# Side chains at an antibody's interface with an ester cyclase

The surface this antibody Fv covered, on an ester cyclase from Actinomycetes, was a stretch of strands and adjoining loops, where small residues lay among long, charged arginines. All structures and outcomes here came from computer predictions, and none was measured in a lab.

Target sequence: MGASDLSDRYRTYISRCNARRFDELREFVAPDVVASETAEGIDNYIAGIEAVVTGFADYRWDLQHLLVDGTWIAARLLGSGTHTGPFRGIAATGRAVRVQELAMYRTEGGMITRCWGDLGATLRDELVSGDGSRGRSTLRG

Starting binder: VH: QVQLVQSGAEVKKPGASVKVSCKAFGYTFTGALLHWVRQAPGQGLEWVGWILPSEGKTNYAQKFQGRVTMTRDTSISTAYMELSRLRSDDTAVYYCARIRTGWSDEDIWGQGTMVTVSS VL: DIQMTQSPSSVSASVGDRVTIACRASESIDDFLNWYQQRPGKAPQLLIYAADNLQSGVPSRFSGSGSGTDFTLTINSLQPEDFATYYCQQDKDGRLTFGGGTKLEIK

Co-folded model of the target and the binder:
Amino acid sequence: MGASDLSDRYRTYISRCNARRFDELREFVAPDVVASETAEGIDNYIAGIEAVVTGFADYRWDLQHLLVDGTWIAARLLGSGTHTGPFRGIAATGRAVRVQELAMYRTEGGMITRCWGDLGATLRDELVSGDGSRGRSTLRG
Amino acid sequence: QVQLVQSGAEVKKPGASVKVSCKAFGYTFTGALLHWVRQAPGQGLEWVGWILPSEGKTNYAQKFQGRVTMTRDTSISTAYMELSRLRSDDTAVYYCARIRTGWSDEDIWGQGTMVTVSS
Amino acid sequence: DIQMTQSPSSVSASVGDRVTIACRASESIDDFLNWYQQRPGKAPQLLIYAADNLQSGVPSRFSGSGSGTDFTLTINSLQPEDFATYYCQQDKDGRLTFGGGTKLEIK
């Protein structure tokens, strides 16, 4: 599969996440996918993405940079949302978040088989981090 | 075209309650917070609170805690703000708004509802 | 709550002038700062979001700058339609607060 084909497929994959068409991610992600933040398998991979939108109902992935080299994909995304639901043990706070995501993917036959990303950890850290100039009593987490 | 359309002007006596409605058009009502902001004549903007329409969760400004109740009916894409024990200094235009928080969001304000509290 | 202090409270200026409006937060709000324009009898309209990003359809003579606690709205070469009231607004903590407003009047 050529680099432009993988690029187009990845852009479509992000579009499906933003549209909450999660059952369609099976067209882009291998059944036995291994990801850094979820247990093995496509069901757990999708559940990880669903957890983001559960915590941040208005969450949006805005793709900024996309690099393809052979079967490798590297992406930089800007994410934004409002913390309106539970996320990784933190009850809704109403806080706005704007985060950067750097993710790397390995593909086989145009299907994602490995994903290295830490969006969940980044969002949790954003929620527990306070203003550095404020005292600890104003932090939640 | 996205818009928020509010109920008409209200005149109330001190001690009464008022309930203002805000109907959403052209966007997914349950996908964003809805804020209420008021403005007394000749004065600045003052946040009253927000509601998350998908779950009915609310967050109120401290000044209004105990006097304001925000609700919604998702079947008709409509939010409500009820303010009780009205005083003359509650006289204001009340706006509902979807405030831009993200990279691709829209900022949308209702036309405002004048609430006049007088004896 | 995070308090927003806006200055000046009013300014008189002529068409073609450059005007600068300041806004200070009581604690760091990073870049979670919006600027609004409000004409008499109308709802506020967003000009600048995330401190320095121009809202679609807003003329390039408007610009925002700052991060943390100190923010500035600048209007280059004032036009007749720019005479309005301007508000800064923070949304860092899920509890919005507005500055007191700056009324821009024709000299």

Binder residues carry a VH or VL prefix, and those without one belong to the target. Numbering runs sequentially along each chain rather than following an antibody scheme. Each mutant was made from, and compared with, the best design so far, called the reference.

## The VL loops and the target's arginines

VL G94→D, in CDR-L3, was predicted to reduce affinity sharply. The glycine had only brushed the target's G94 and R95, and with aspartate the binder could not be placed reliably. Glycine may have offered a close approach or a backbone shape that aspartate could not match, though no dependable structure showed this.

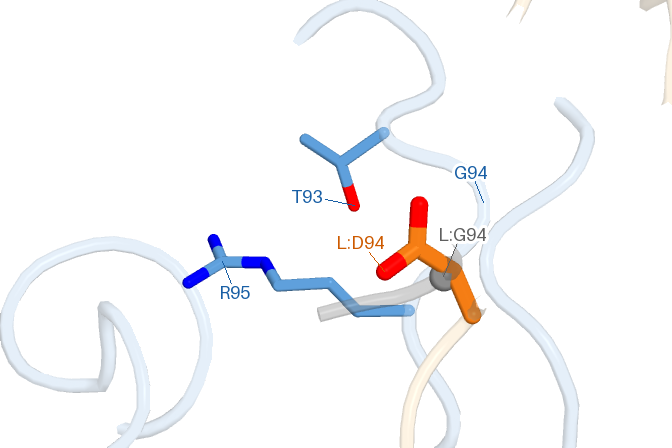
VL G94→D near target T93, G94 and R95, with the old side chain gray, the new one orange and target residues blue. The close-ups each come from a single predicted structure, whose polar contacts are dashed; the text counts only contacts that most of the models share.

With VL D31→Q, the binder's modelled hold became much looser. This CDR-L1 aspartate had formed a salt bridge with R98, whereas the mutant had no trustworthy pose. Glutamine can hydrogen-bond but is neutral, which suggested that the negative charge mattered.

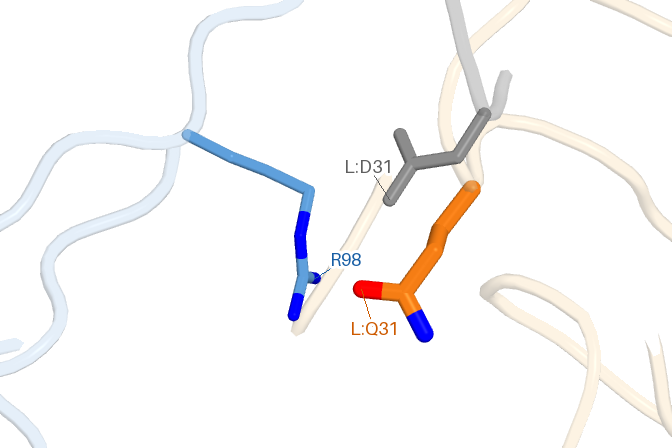
VL D31→Q beside target R98.

## CDR-H3 and CDR-L3 along the strands

As a variant of the reference, VH T101→L was a far stronger predicted binder. The CDR-H3 threonine had hydrogen-bonded to R98 through its backbone. Leucine kept that bond and, in a shifted pose, also settled against S80, G81, A96 and R98. Its longer, nonpolar side chain probably filled space over the small residues there. This mutant became the reference.

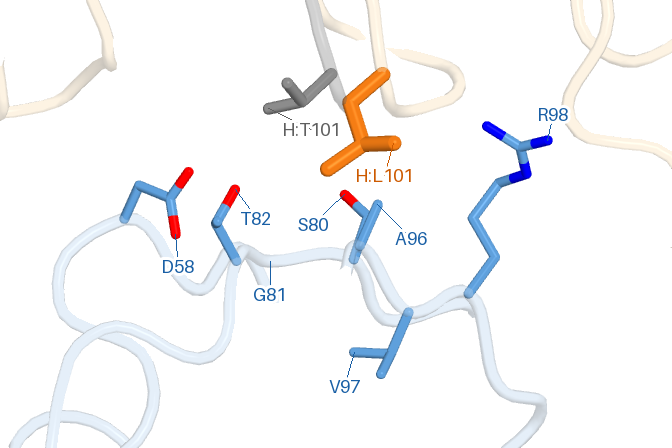
VH T101→L among target S80, G81, A96 and R98.

Set against that reference, VL D93→M showed superior computed binding. The CDR-L3 aspartate had grazed target T93, G94 and R95, while methionine lay against the target's G94 and R95. A flexible, nonpolar chain may have suited the glycine backbone and arginine stem. Elsewhere, VH W103 reached L139 and VL D52 formed a salt bridge with R140, although VH L52 left T84. The methionine was carried forward.

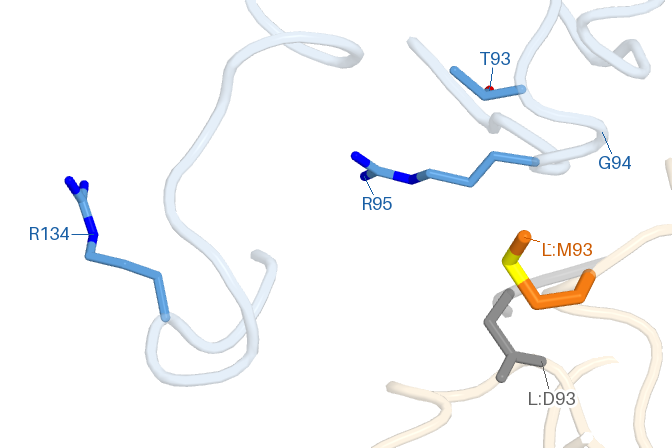
VL D93→M alongside target T93, G94 and R95.

## The VH loops around T84, L78 and G81

The VH L52→I mutant's predicted affinity was much lower. In CDR-H2, leucine had rested on A57, but isoleucine met T84 instead and the pose shifted. VH K57 lost its hydrogen bond to the T84 backbone, and VH W50 moved from T84 to target T93 and G94. Branching nearer the backbone may have unsettled the loop in this sequence context.

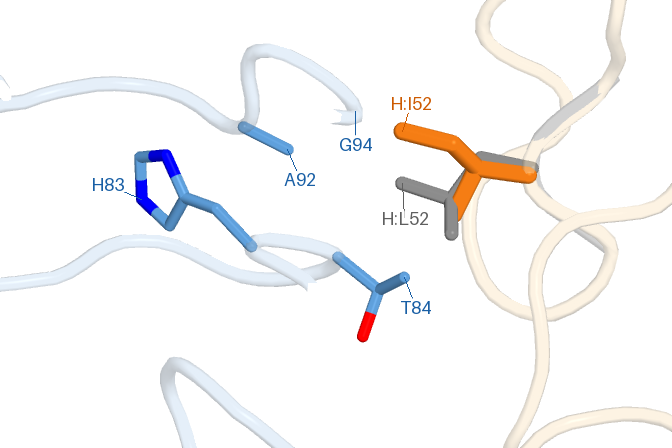
VH L52→I near target H83, T84, A92 and G94, with the old binder laid onto the new pose.

In the model, VH W103→P appeared to leave the binder no better or worse at binding. The CDR-H3 tryptophan had covered L78, R98 and L139. Proline leaned on D62 instead, and VH L101 drew away from S80 and A96. The contacts did not explain why so much lost packing was tolerated. The reference kept its tryptophan.

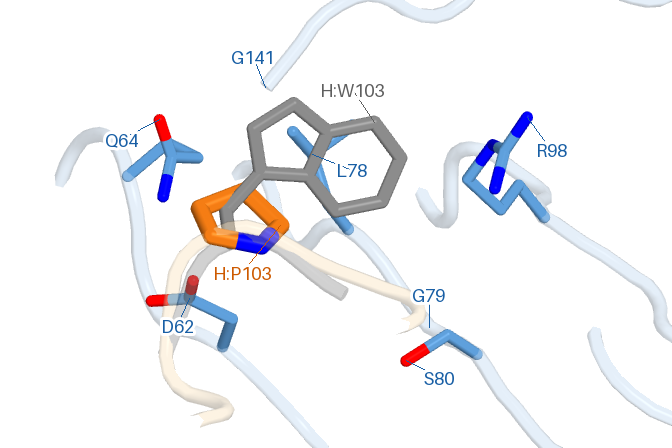
VH W103→P with target D62, L78 and R98.

VH L101→R was predicted to reduce affinity greatly. Like leucine, arginine lay over S80, G81 and A96, but the backbone hydrogen bond to R98 gave way to a bond with T82. VH G102 also bonded to S80. Bringing a positive charge close to R98 plausibly cost more than those bonds returned.

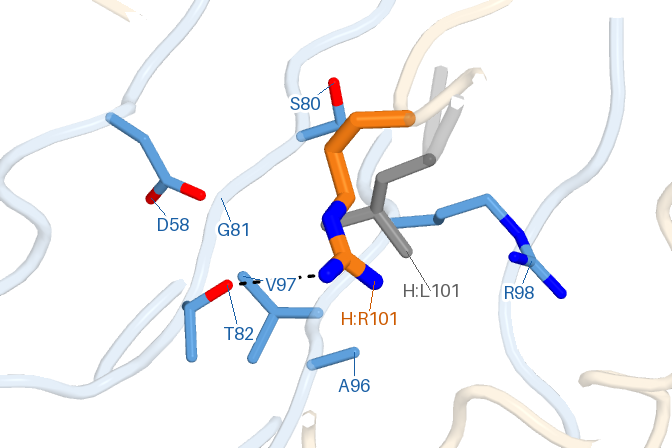
VH L101→R among target S80, G81, T82, A96 and R98.

## Where VH and VL share the surface

With VH L33→F/VH K57→R/VL F32→Y/VL D52→N, the computed hold was far looser. VH F33 spread from T82 onto D58 and T84, VH R57 kept the bond to the T84 backbone, and VL Y32 added hydrogen bonds to E126 and the R98 backbone. However, neutral VL N52 gave up the R140 salt bridge, and CDR-H3 lost contacts with A96, L139 and D62. Those losses may have outweighed the gains, but no single mutation could be blamed.

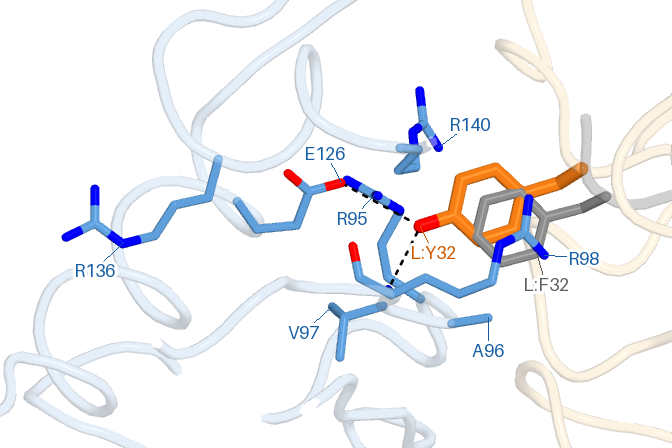
VL F32→Y near target A96, V97, R98 and E126.

As a variant of the reference, VH A32→H/VH L33→P/VL D91→N/VL M93→G was a much weaker predicted binder. VH L33 had rested on T82 and VL M93 on target G94 and R95, while VH A32 and VL D91 had made only glancing contact. No reliable complex emerged for the mutant. Proline and glycine could have removed packing and altered the loops, but their effects were not separated from the rest.

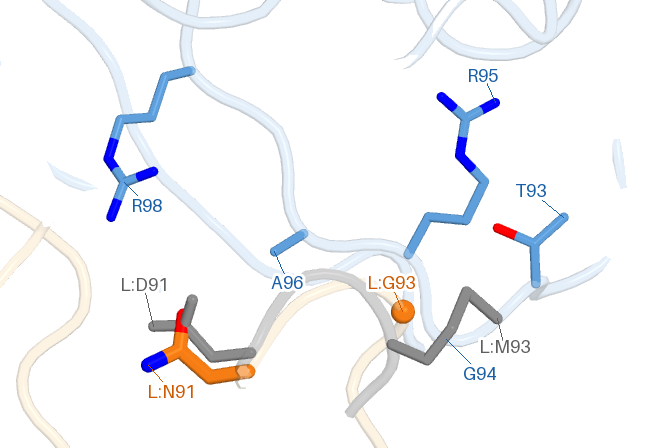
VL M93→G/VL D91→N beside target G94, R95, A96 and R98.

## The polar edge near R60 and D62

Set against the reference, VH G31→D was indistinguishable in modelled binding. The CDR-H1 glycine had skimmed R20, A57 and D58, and aspartate touched N18, D58 and R60 just as lightly. Neither engaged firmly, which probably explained the indifference. The mutation was not kept.

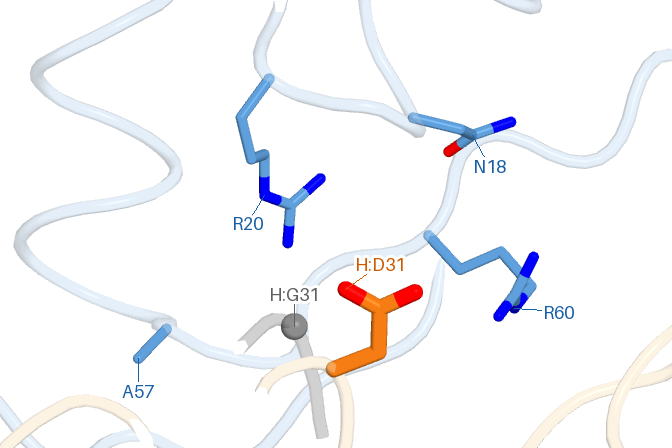
VH G31→D near target N18, R20, A57 and R60.

The VH S104→H mutant's computed affinity seemed about the same as the reference's. This CDR-H3 serine had sat against D62 and bonded to it through its backbone, and histidine retained only the packing. VH L101 lost its A96 contact and its bond to R98, while VL K92 gained contact with R95, perhaps in partial compensation. Serine stayed.

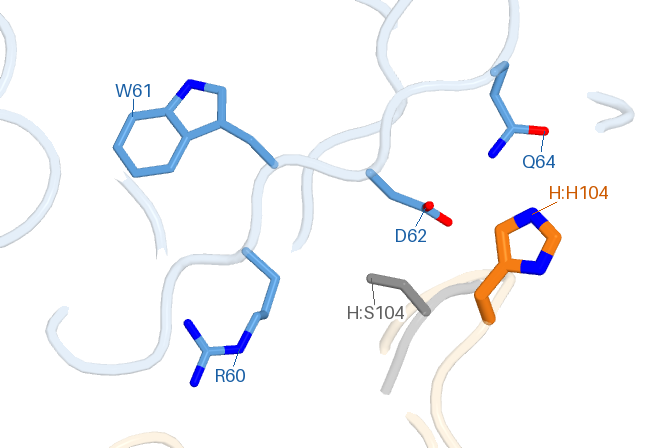
VH S104→H with target R60, W61, D62 and Q64.

## Around A96 and the target's C-terminal stretch

In the model, VH A32→S/VH L101→F/VL D52→N/VL N53→D appeared to leave the binder far worse at binding. VH S32, like the alanine, scarcely reached D58. VH F101 kept contact with A96 and made a backbone bond to S80, but lost leucine's packing over S80 and G81 and its bond to R98. In CDR-L2, neither new residue held the target steadily, and the R140 salt bridge disappeared. Either a poorly fitting ring or the missing charge pair could have contributed.

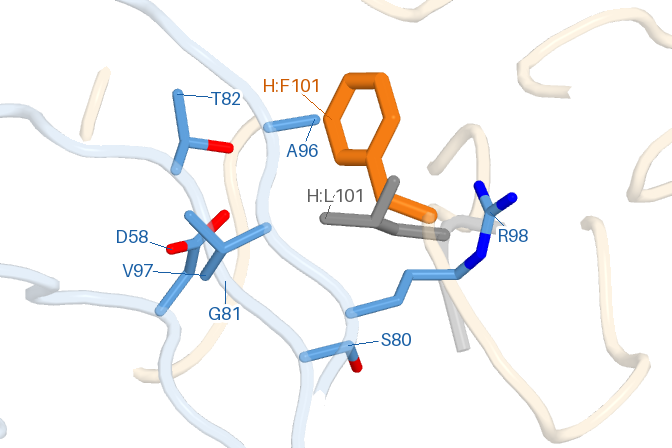
VH L101→F among target S80, G81, A96 and R98.

VH L34→M/VH L52→I/VH W103→F/VL F32→Y was predicted to enhance affinity. VH M34, like the leucine before it, had no steady target contact. VH I52 kept A57 while adding T84. VH F103 still covered L78 and L139 but left R98, and VL Y32 stayed on A96 and R98 but left V97. Further packing appeared at A19, D58 and R60, although CDR-H3 lost backbone bonds to R98 and D62.

The whole set entered the reference, with no member earning sole credit. It included the isoleucine that had fared so poorly alone, suggesting that its effect depended on the surrounding sequence.

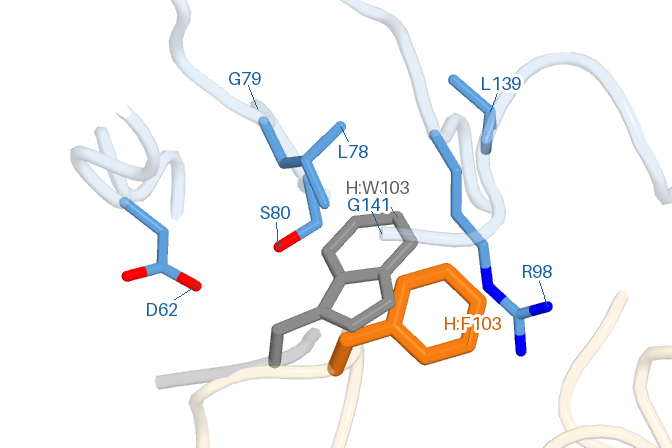
VH W103→F near target L78, R98 and L139.

With the reversion VL Y32→F, the predicted hold became much looser. Phenylalanine still lay against A96 and R98 and even reached R134. Yet VH W50 came off T84, VH D105 lost its packing against R60, and VL D31 left R136. This isolated the value of the tyrosine hydroxyl in this reference. Its own contacts did not explain the effect, but it may have helped seat the binder as a whole.

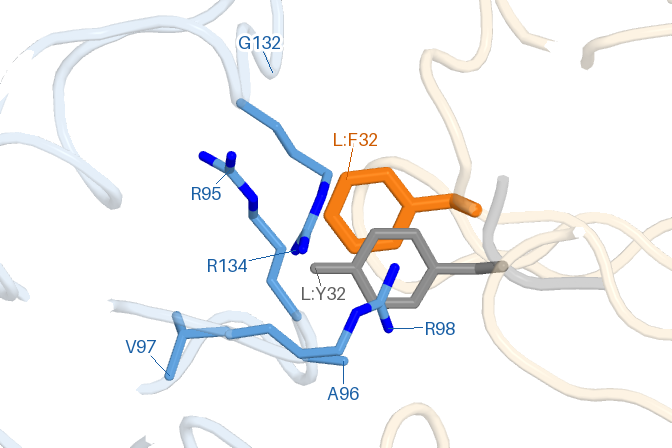
VL Y32→F beside target A96, R98 and R134.

As a variant of the reference, VH G31→E/VH S54→I/VH S104→H/VL Y32→V was a far weaker binder in the prediction. VH E31 settled on A57, VH I54 traded a faint touch of A57 for one of T84, and VH H104 leaned on R60 while still bonding to D62. VL V32 had no steady contact where tyrosine had covered A96 and R98. The pose shifted, taking VH W50 from T84 to T93. Loss of the aromatic ring was a plausible cause, though it was not tested alone.

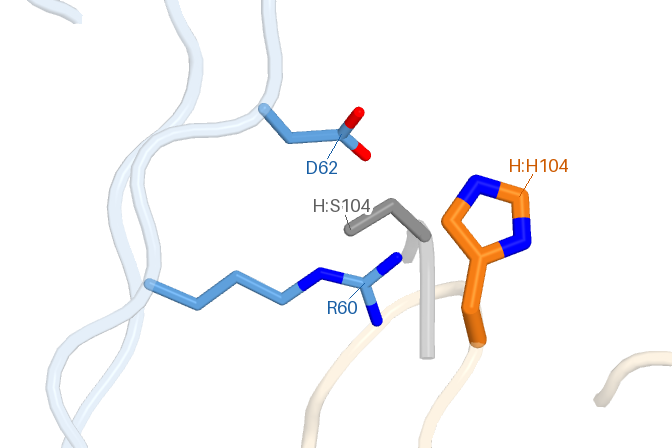
VH S104→H beside target R60 and D62.

## The whole interface

The best design overall was VH L34→M/VH L52→I/VH T101→L/VH W103→F/VL F32→Y/VL D93→M. It had a confidently modelled interface and was predicted to bind far better than the start.

Its sequence: VH: QVQLVQSGAEVKKPGASVKVSCKAFGYTFTGALMHWVRQAPGQGLEWVGWIIPSEGKTNYAQKFQGRVTMTRDTSISTAYMELSRLRSDDTAVYYCARIRLGFSDEDIWGQGTMVTVSS VL: DIQMTQSPSSVSASVGDRVTIACRASESIDDYLNWYQQRPGKAPQLLIYAADNLQSGVPSRFSGSGSGTDFTLTINSLQPEDFATYYCQQDKMGRLTFGGGTKLEIK

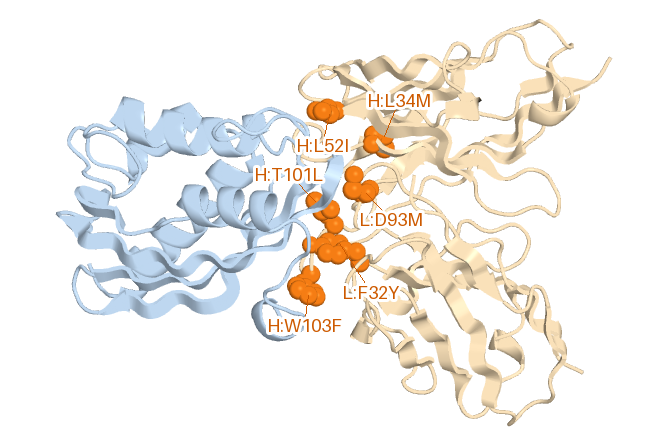
The whole final complex, with the target pale blue, the binder pale orange and side chains that differ from the start as orange spheres.

Against this target, the predictions favored nonpolar side chains of moderate size over the small residues: leucine at VH 101 against S80 and G81, and methionine at VL 93 against target G94 and R95. They also favored tyrosine at VL 32 over A96 and R98 in the best design, and glycine at VL 94, whose backbone bonded to that of target G94.

Around that packing, the favored design met arginines with aspartates, pairing VL D31 with R98, VL D52 with R136 and R140, and VH D105 with R60. Of these, only VL D31 was tested alone. VH W50, VH I52 and VH K57 held T84, while VH 31, 103 and 104 each tolerated the single mutation tried there.

The predictions argued against neutralizing VL D31, placing aspartate at VL 94 or arginine at VH 101, and removing the hydroxyl from VL Y32. They supported isoleucine at VH 52 only together with its accompanying mutations.